Biochemist: What surface of the target, an AMOP domain-containing protein, does this nanobody cover?

The target sequence is: MSCKSEFLKKYMHKVVNDLPSCPCAYPTEVAYSTAEIYDRIKQKNFRWKDASGPKEKLEIYKPTARYCIRSMLSLESTTLAAQHCCYDDNMQLITRGKGAGTPNLISIEFSAELHYKVDILPWIICKGDWSRYNEARPPNNGQKCTENPSDEDYYKQFQEAREY

The starting nanobody is: QVQLQESGGGLVQPGGSLRLSCAASGFTFSDSSMRWYRQAPGEEREFVAFISASGGITNYADSVKGRFTISRDNGKNTLYLQMNSLKPEDTAVYFCVAADIYSGISWGQGTQVTVSS

Predicted structure:
């Protein structure tokens, strides 16, 4: 799967329609167990688990994120995808830029191996260029949370990525 | 609009006690985890205490453990901080902070606590 793919963009569009919207603040209950959260936009409950541990390698894949969560698969899931949301040190949703969460085409719950091949390997193929990677896997801000980082900080991140 | 209004600050002698309150409106208080932060003159804001939305989980900065107690009343949309055995180093502006999964992070205006002889 290539770093930048028109097919992937179209496929991701279909997949994300059923994924939950990212909470605007990190749901701290996930640090102790999973959290069930009512999604006001999708009008149903979704279960979330923490995705902040050292195996996530946030310093590499989401360098401005302090916490992340992933949505869990359920009997009602129509795809194998998972929503992925990341949060800064103030527990505020990162809505754009290098630390923003990006939807997983294949949930790690279904298969860690397929998740690596489908979601992680393309990031490596992009040579860590979050801006190109995110074109096919746009960060979710369906709840219209406050933009984070600010326009100024986002512009700096984007200029840095383009210079690569 | 999210509103957080702290009260209960003031001047107190070392060893004394104060109870801070934070009245919340404009969001579903029972869905939010809440925090107290403080800021001394010339210093960055410092975490003090955390309480989960249900009130079942609490956490404290090491500097206040055993002296401060965070609590909440979801029926009254109010957060509390009971401060005992106050020391001069507790002097700061204390901020109520809401972390709502739907509206995000909101800060109160702060209330001054001064501990001096």
């Amino acid at each position: 799967m290539s770093c930048k793919s028109e097919f992937l963009k179209k496929y991701m569009h279909k997949v994300v329609n059923d994924l939950p919207s990212c909470p605007c603040a990190y749901p701290t209950e996930v640090a102790y167990s999973t959290a069930e959260i009512y999604d006001r936009i999708k009008q149903k409950n979704f279960r979330w688990k923490d995705a902040s541990g050292p195996k996530e390698k946030l310093e590499i894949y989401k360098p401005t994120a302090r916490y992340c969560i992933r949505s869990m698969l359920s009997l009602e899931s129509t795809t194998l995808a998972a929503q992925h949301c990341c949060y800064d040190d103030n527990m505020q949703l990162i809505t754009r830029g290098k630390g923003a969460g990006t939807p997983n085409l294949i949930s790690i719950e279904f298969s860690a191996e397929l998740h690596y091949k489908v979601d992680i390997l393309p990031w490596i193929i992009c040579k860590g260029d979050w801006s190109r990677y995110n074109e096919a896997r746009p960060p979710n801000n369906g709840q219209k949370c406050t933009e984070n980082p600010s326009d100024e900080d986002y512009y700096k991140q984007f200029q840095e990525a383009r210079e690569y | 609009q999210v509103q957080l209004q702290e009260s209960g600050g003031g001047l107190v002698q070392p060893g004394g006690s104060l109870r801070l309150s934070c009245a919340a409106s404009g969001f579903t208080f029972s869905d939010s985890s809440m925090r107290w932060y403080r800021q001394a003159p010339g210093e960055e804001r410092e975490f003090v205490a955390f309480i989960s939305a249900s009130g079942g989980i609490t956490n404290y900065a090491d500097s206040v453990k055993g002296r401060f107690t965070i609590s909440r009343d979801n029926g009254k949309n109010t957060l509390y901080l009971q401060m005992n055995s106050l020391k001069p180093e507790d002097t700061a502006v204390y901020f109520c902070v809401a972390a709502d999964i739907y509206s995000g992070i909101s800060w109160g205006q702060g209330t001054q606590v001064t501990v001096s002889s």

Structural biologist: Mostly loops, with some helix and strand. The binder's CDR3 lies against the loops and strand, while CDR2 meets the helical part. Every structure and binding effect here is computed, not measured. Numbering is sequential along each chain.

Biochemist: After G104Y in CDR3, does the binder hold the target more or less avidly?

Structural biologist: Less avidly than the start, our baseline, the prediction suggests. The glycine grazes target C24 and A25, and the tyrosine variant has no reliable pose. There may be too little room for a ring.

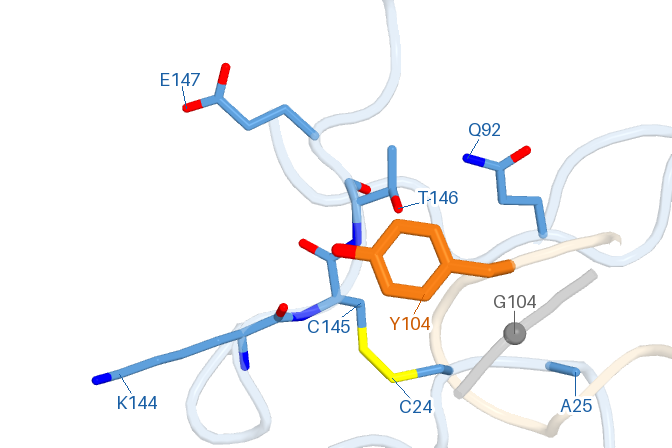
G104Y overlaid on the baseline pose, with the old residue gray, the new orange, and target residues including C24, A25 and C145 blue. Throughout, dashed lines are the polar contacts of just the one model drawn; only those that persist from model to model count as bonds in the text.

Biochemist: Might the neighbouring S103Y be expected to bind more poorly?

Structural biologist: No; predicted binding is similar, so the baseline stays. Serine brushes target C24, and tyrosine adds only a glancing contact with target R40.

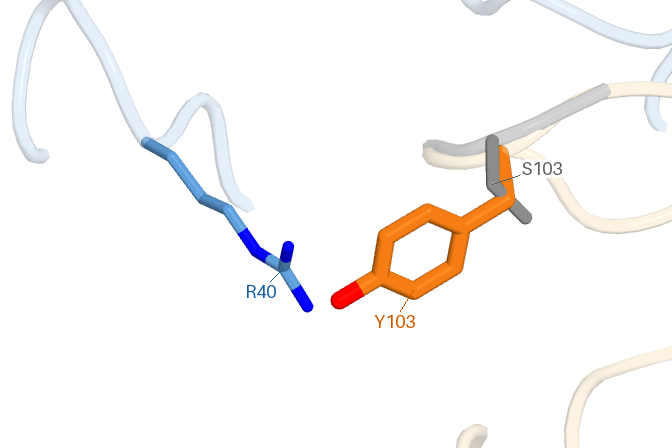
S103Y beside target R40.

Biochemist: Would you expect Y102M, in CDR3, to destabilise the complex?

Structural biologist: Yes, severe destabilisation is predicted. The tyrosine hydrogen-bonds to the backbone of target Y38 and rests against target R40. Methionine has neither hydroxyl nor ring, which may be why this variant cannot be placed confidently.

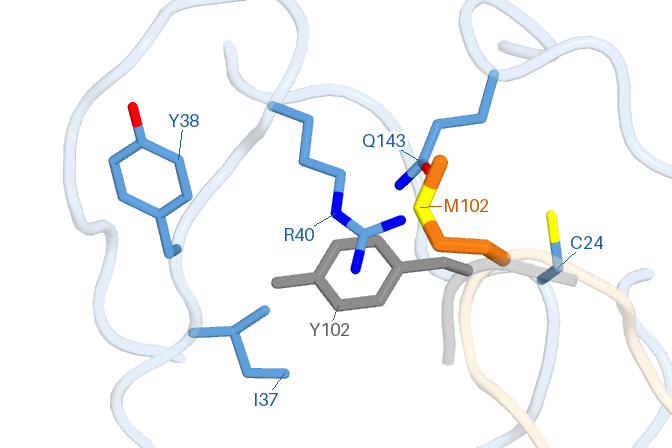
Y102M overlaid on the baseline pose, near target I37, Y38 and R40.

Biochemist: Is the CDR3 variant D100V worth pursuing for binding?

Structural biologist: No, it is predicted to bind far worse. Aspartate only skims target C24 and A25, and valine gives no dependable pose. Such light contacts don't explain the loss; perhaps aspartate supports the loop's shape.

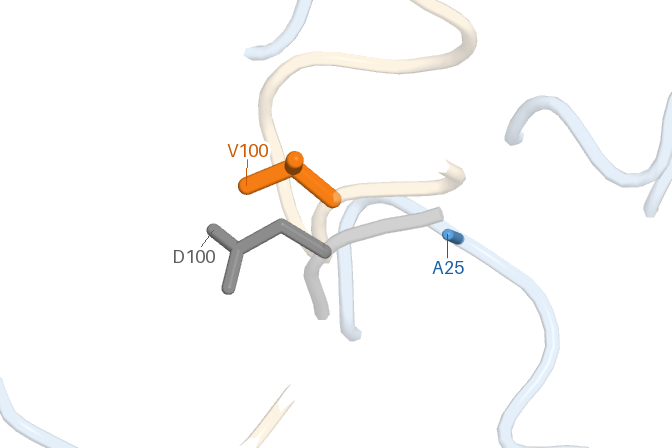
D100V overlaid on the baseline pose, near target A25.

Biochemist: After Y102R, is binding tighter or weaker?

Structural biologist: Far weaker, by prediction. No convincing pose replaces tyrosine's contacts with target Y38 and R40. Arginine can donate hydrogen bonds, but probably cannot mimic a hydroxyl held on a rigid ring.

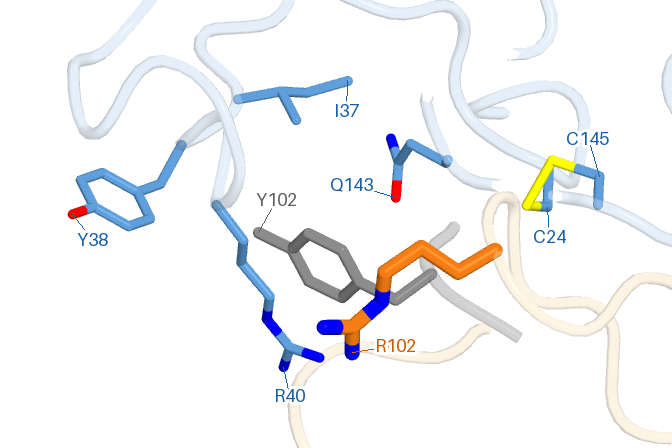
Y102R overlaid on the baseline pose, near target Y38, R40 and Q143.

Biochemist: Might S33N, in CDR1, bind more poorly?

Structural biologist: Yes, poorer binding is expected. Serine just reaches target T28, while the asparagine variant's placement is uncertain. The larger amide may crowd that spot.

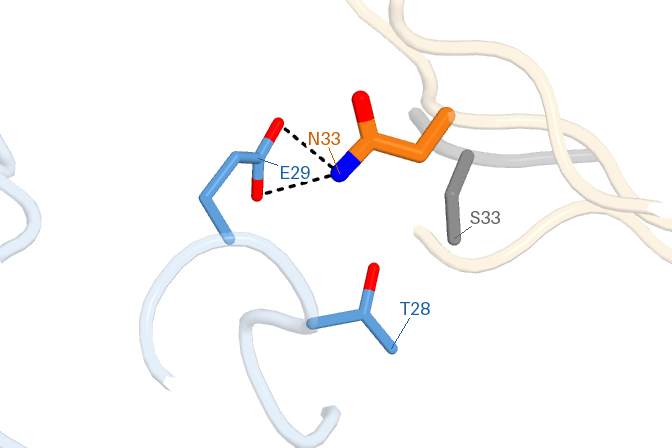
S33N with target T28 and E29.

Biochemist: Would I105L, in CDR3, destabilise the complex?

Structural biologist: Yes, greatly, according to the modelling. Isoleucine sits against target M91 and Q92; leucine yields no trustworthy pose. Both are hydrophobic and equal in size, so the position of the branch seems to matter.

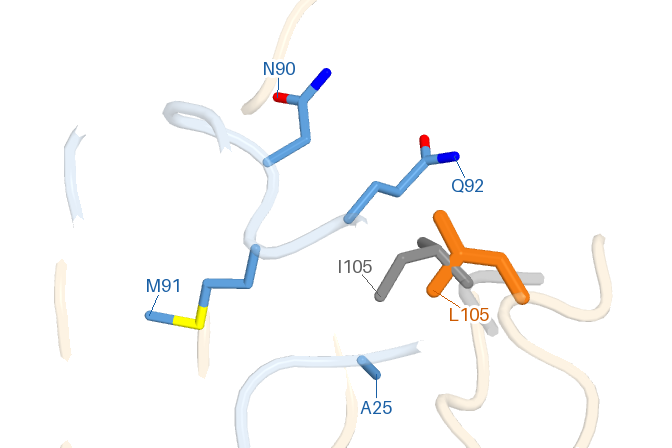
I105L with target A25, N90, M91 and Q92.

Biochemist: Is Y102E worth pursuing?

Structural biologist: No, computed binding is far worse. Glutamate might seem a partner for target R40, but no reliable pose emerges. Charge apparently cannot replace tyrosine's packing there and its bond to target Y38.

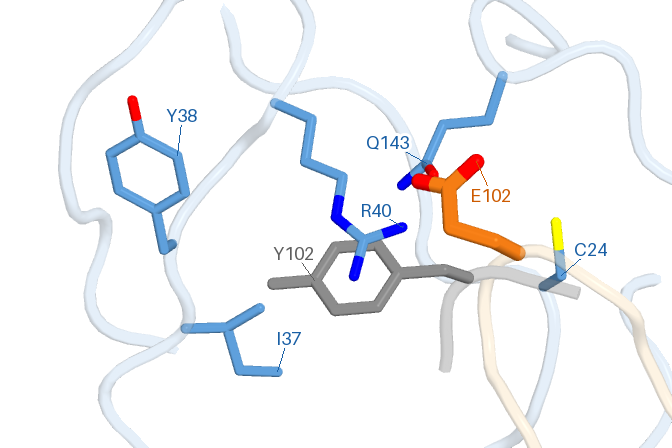
Y102E overlaid on the baseline pose, near target I37, Y38 and R40.

Biochemist: With A53M in CDR2, does the nanobody bind more or less avidly?

Structural biologist: Far more avidly, the prediction suggests, and this becomes the baseline. Alanine hardly reaches target E29. Methionine lies against target P27, and its backbone hydrogen-bonds to target T28. A long, flexible, nonpolar side chain plausibly suits the proline ring.

Contacts shift elsewhere too. Binder R35 leaves target M91 to pack against target N90 and hydrogen-bond to its backbone, while binder F50 picks up M91. Binder I101 and I105 lose their packing with target P23 and M91, respectively.

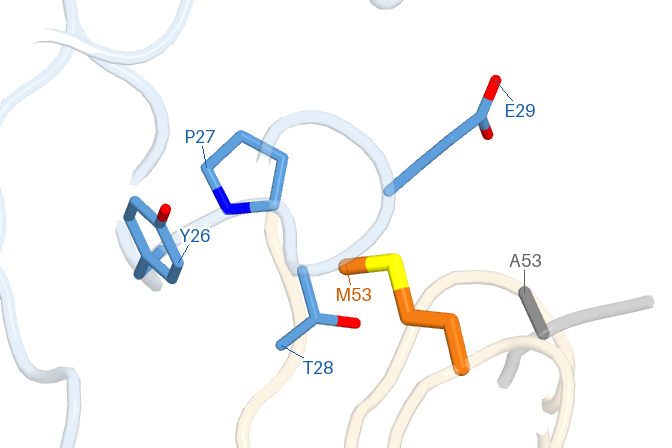
A53M with target Y26, P27, T28 and E29.

Biochemist: Might adding S52A, next door, make binding poorer?

Structural biologist: Yes, much poorer binding is expected. Serine lightly touches target T28; alanine brushes both T28 and E29. Binder M53 moves its backbone hydrogen bond from T28 to E29 and packs there, while binder R35 returns from target N90 to M91. The serine hydroxyl may help hold the baseline's arrangement.

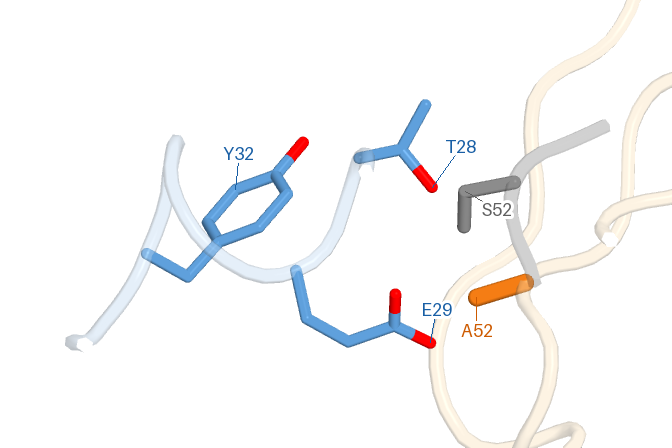
S52A with target T28, E29 and Y32.

Biochemist: Would you expect G104N to destabilise the complex?

Structural biologist: Yes, the modelled complex is far less stable. Glycine grazes target C24, and the asparagine variant cannot be placed reliably. Since tyrosine also does worse, this position may need glycine's small size or backbone freedom.

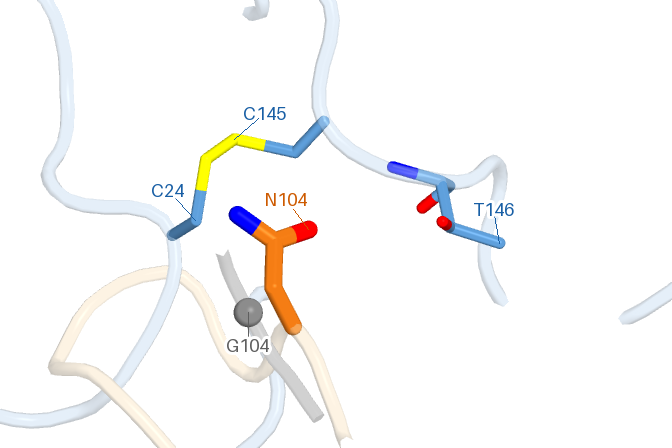
G104N overlaid on the baseline pose, near target C24, C145 and T146.

Biochemist: Is S32A, in CDR1, worth pursuing for binding?

Structural biologist: Yes, it is predicted to bind better, and it joins A53M in the baseline. Neither serine nor alanine touches the target consistently, so contacts don't explain the gain. An effect on the loop's conformation is possible.

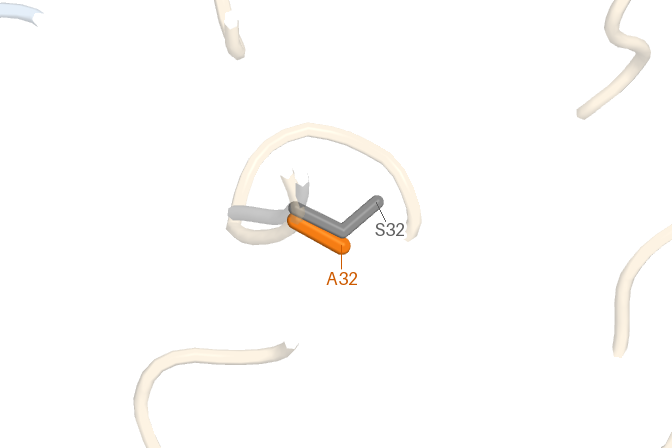
S32A, with no target residue close enough to draw.

Biochemist: After S103L, is binding more or less avid?

Structural biologist: Much less, by prediction. Serine and leucine both merely skim target C24, leaving the loss unexplained. Size alone is an unlikely cause, since tyrosine is tolerated here in the starting design.

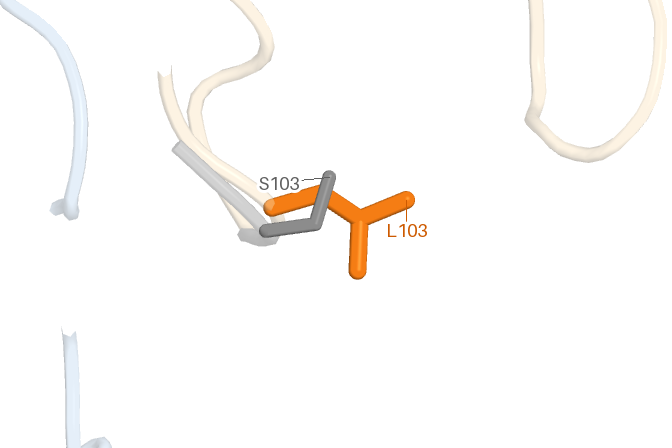
S103L, with no target residue near enough to show.

Biochemist: Might the Y102F variant bind more poorly?

Structural biologist: Yes, far poorer binding is expected. Removing the hydroxyl loses the bond to the backbone of target Y38, and the ring packs against target I37 instead of R40. Binder S54 also switches its hydrogen bond from target E29 to Y32. With methionine, arginine and glutamate faring badly too, the site seems to need ring and hydroxyl together.

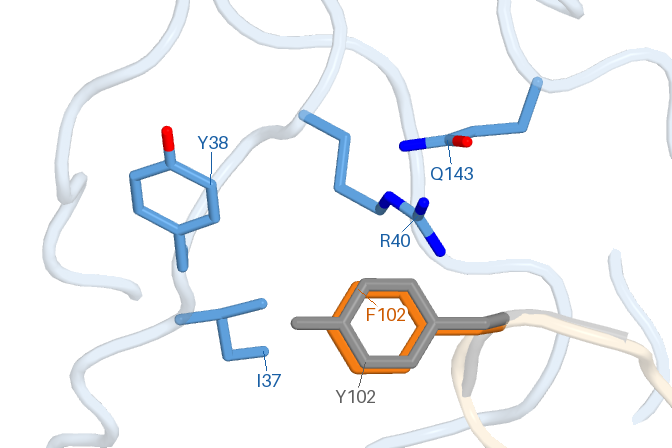
Y102F with target I37, Y38, R40 and Q143.

Biochemist: Would I101L, in CDR3, destabilise the complex?

Structural biologist: No, predicted stability is about the same, so the baseline keeps isoleucine. Both residues nestle against target P27 and I37 and make a backbone-to-backbone hydrogen bond with target C24. Leucine adds packing with target P23, without evident benefit. This nonpolar patch seems to accept either shape.

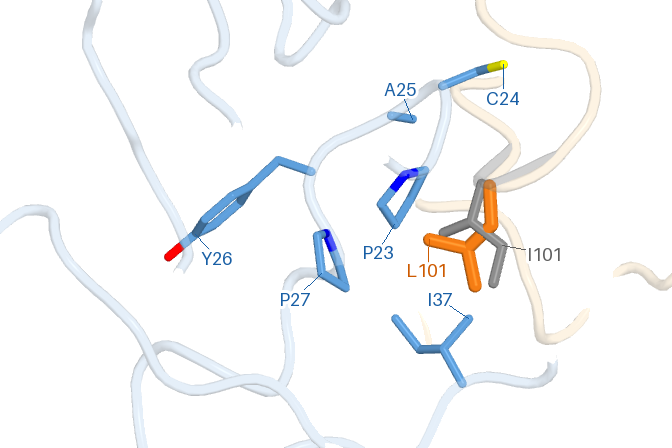
I101L with target residues including P23, C24, P27 and I37.

Biochemist: Which design comes out best overall?

Structural biologist: S32A+A53M, which has a confidently modelled interface and is predicted to bind far better than the start.

Its sequence is: QVQLQESGGGLVQPGGSLRLSCAASGFTFSDASMRWYRQAPGEEREFVAFISMSGGITNYADSVKGRFTISRDNGKNTLYLQMNSLKPEDTAVYFCVAADIYSGISWGQGTQVTVSS

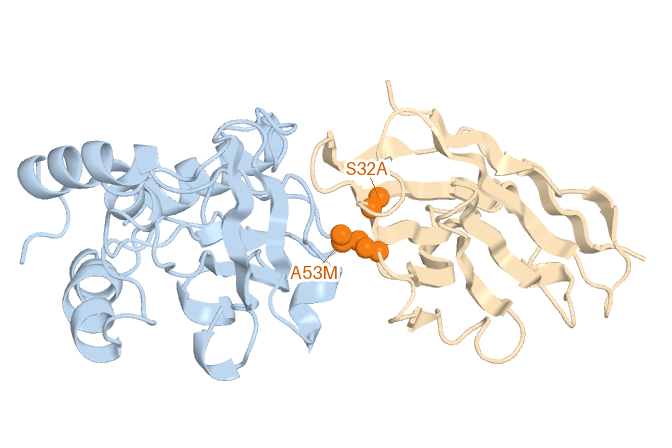
The whole final complex, with the target pale blue, the binder pale orange, and the S32A+A53M side chains as orange spheres.

Biochemist: So what does this target want from a binder?

Structural biologist: In the binder's CDR3, the predictions favor isoleucine or leucine at 101 against target P27 and I37, tyrosine at 102 for target Y38 and R40, and isoleucine at 105 against target Q92.

In CDR2 they favor methionine at 53, covering target P27, with serine kept at 52. In CDR1, alanine at 32 is preferred to serine, apparently indirectly.

Other binder residues contribute to the final model, though no variant tests them. R35 hydrogen-bonds to the backbones of target D89 and N90, framework Y37 to target N90, and S54 to target E29. Binder F50 covers target T28 and M91, and binder I57 meets target Y32.

The predictions argue against replacing binder Y102, enlarging G104 or S33, putting valine at 100, or putting leucine at 103 or 105. They also favor caution with residues that scarcely touch the target, because several of those are as sensitive to change as the ones that carry the interface.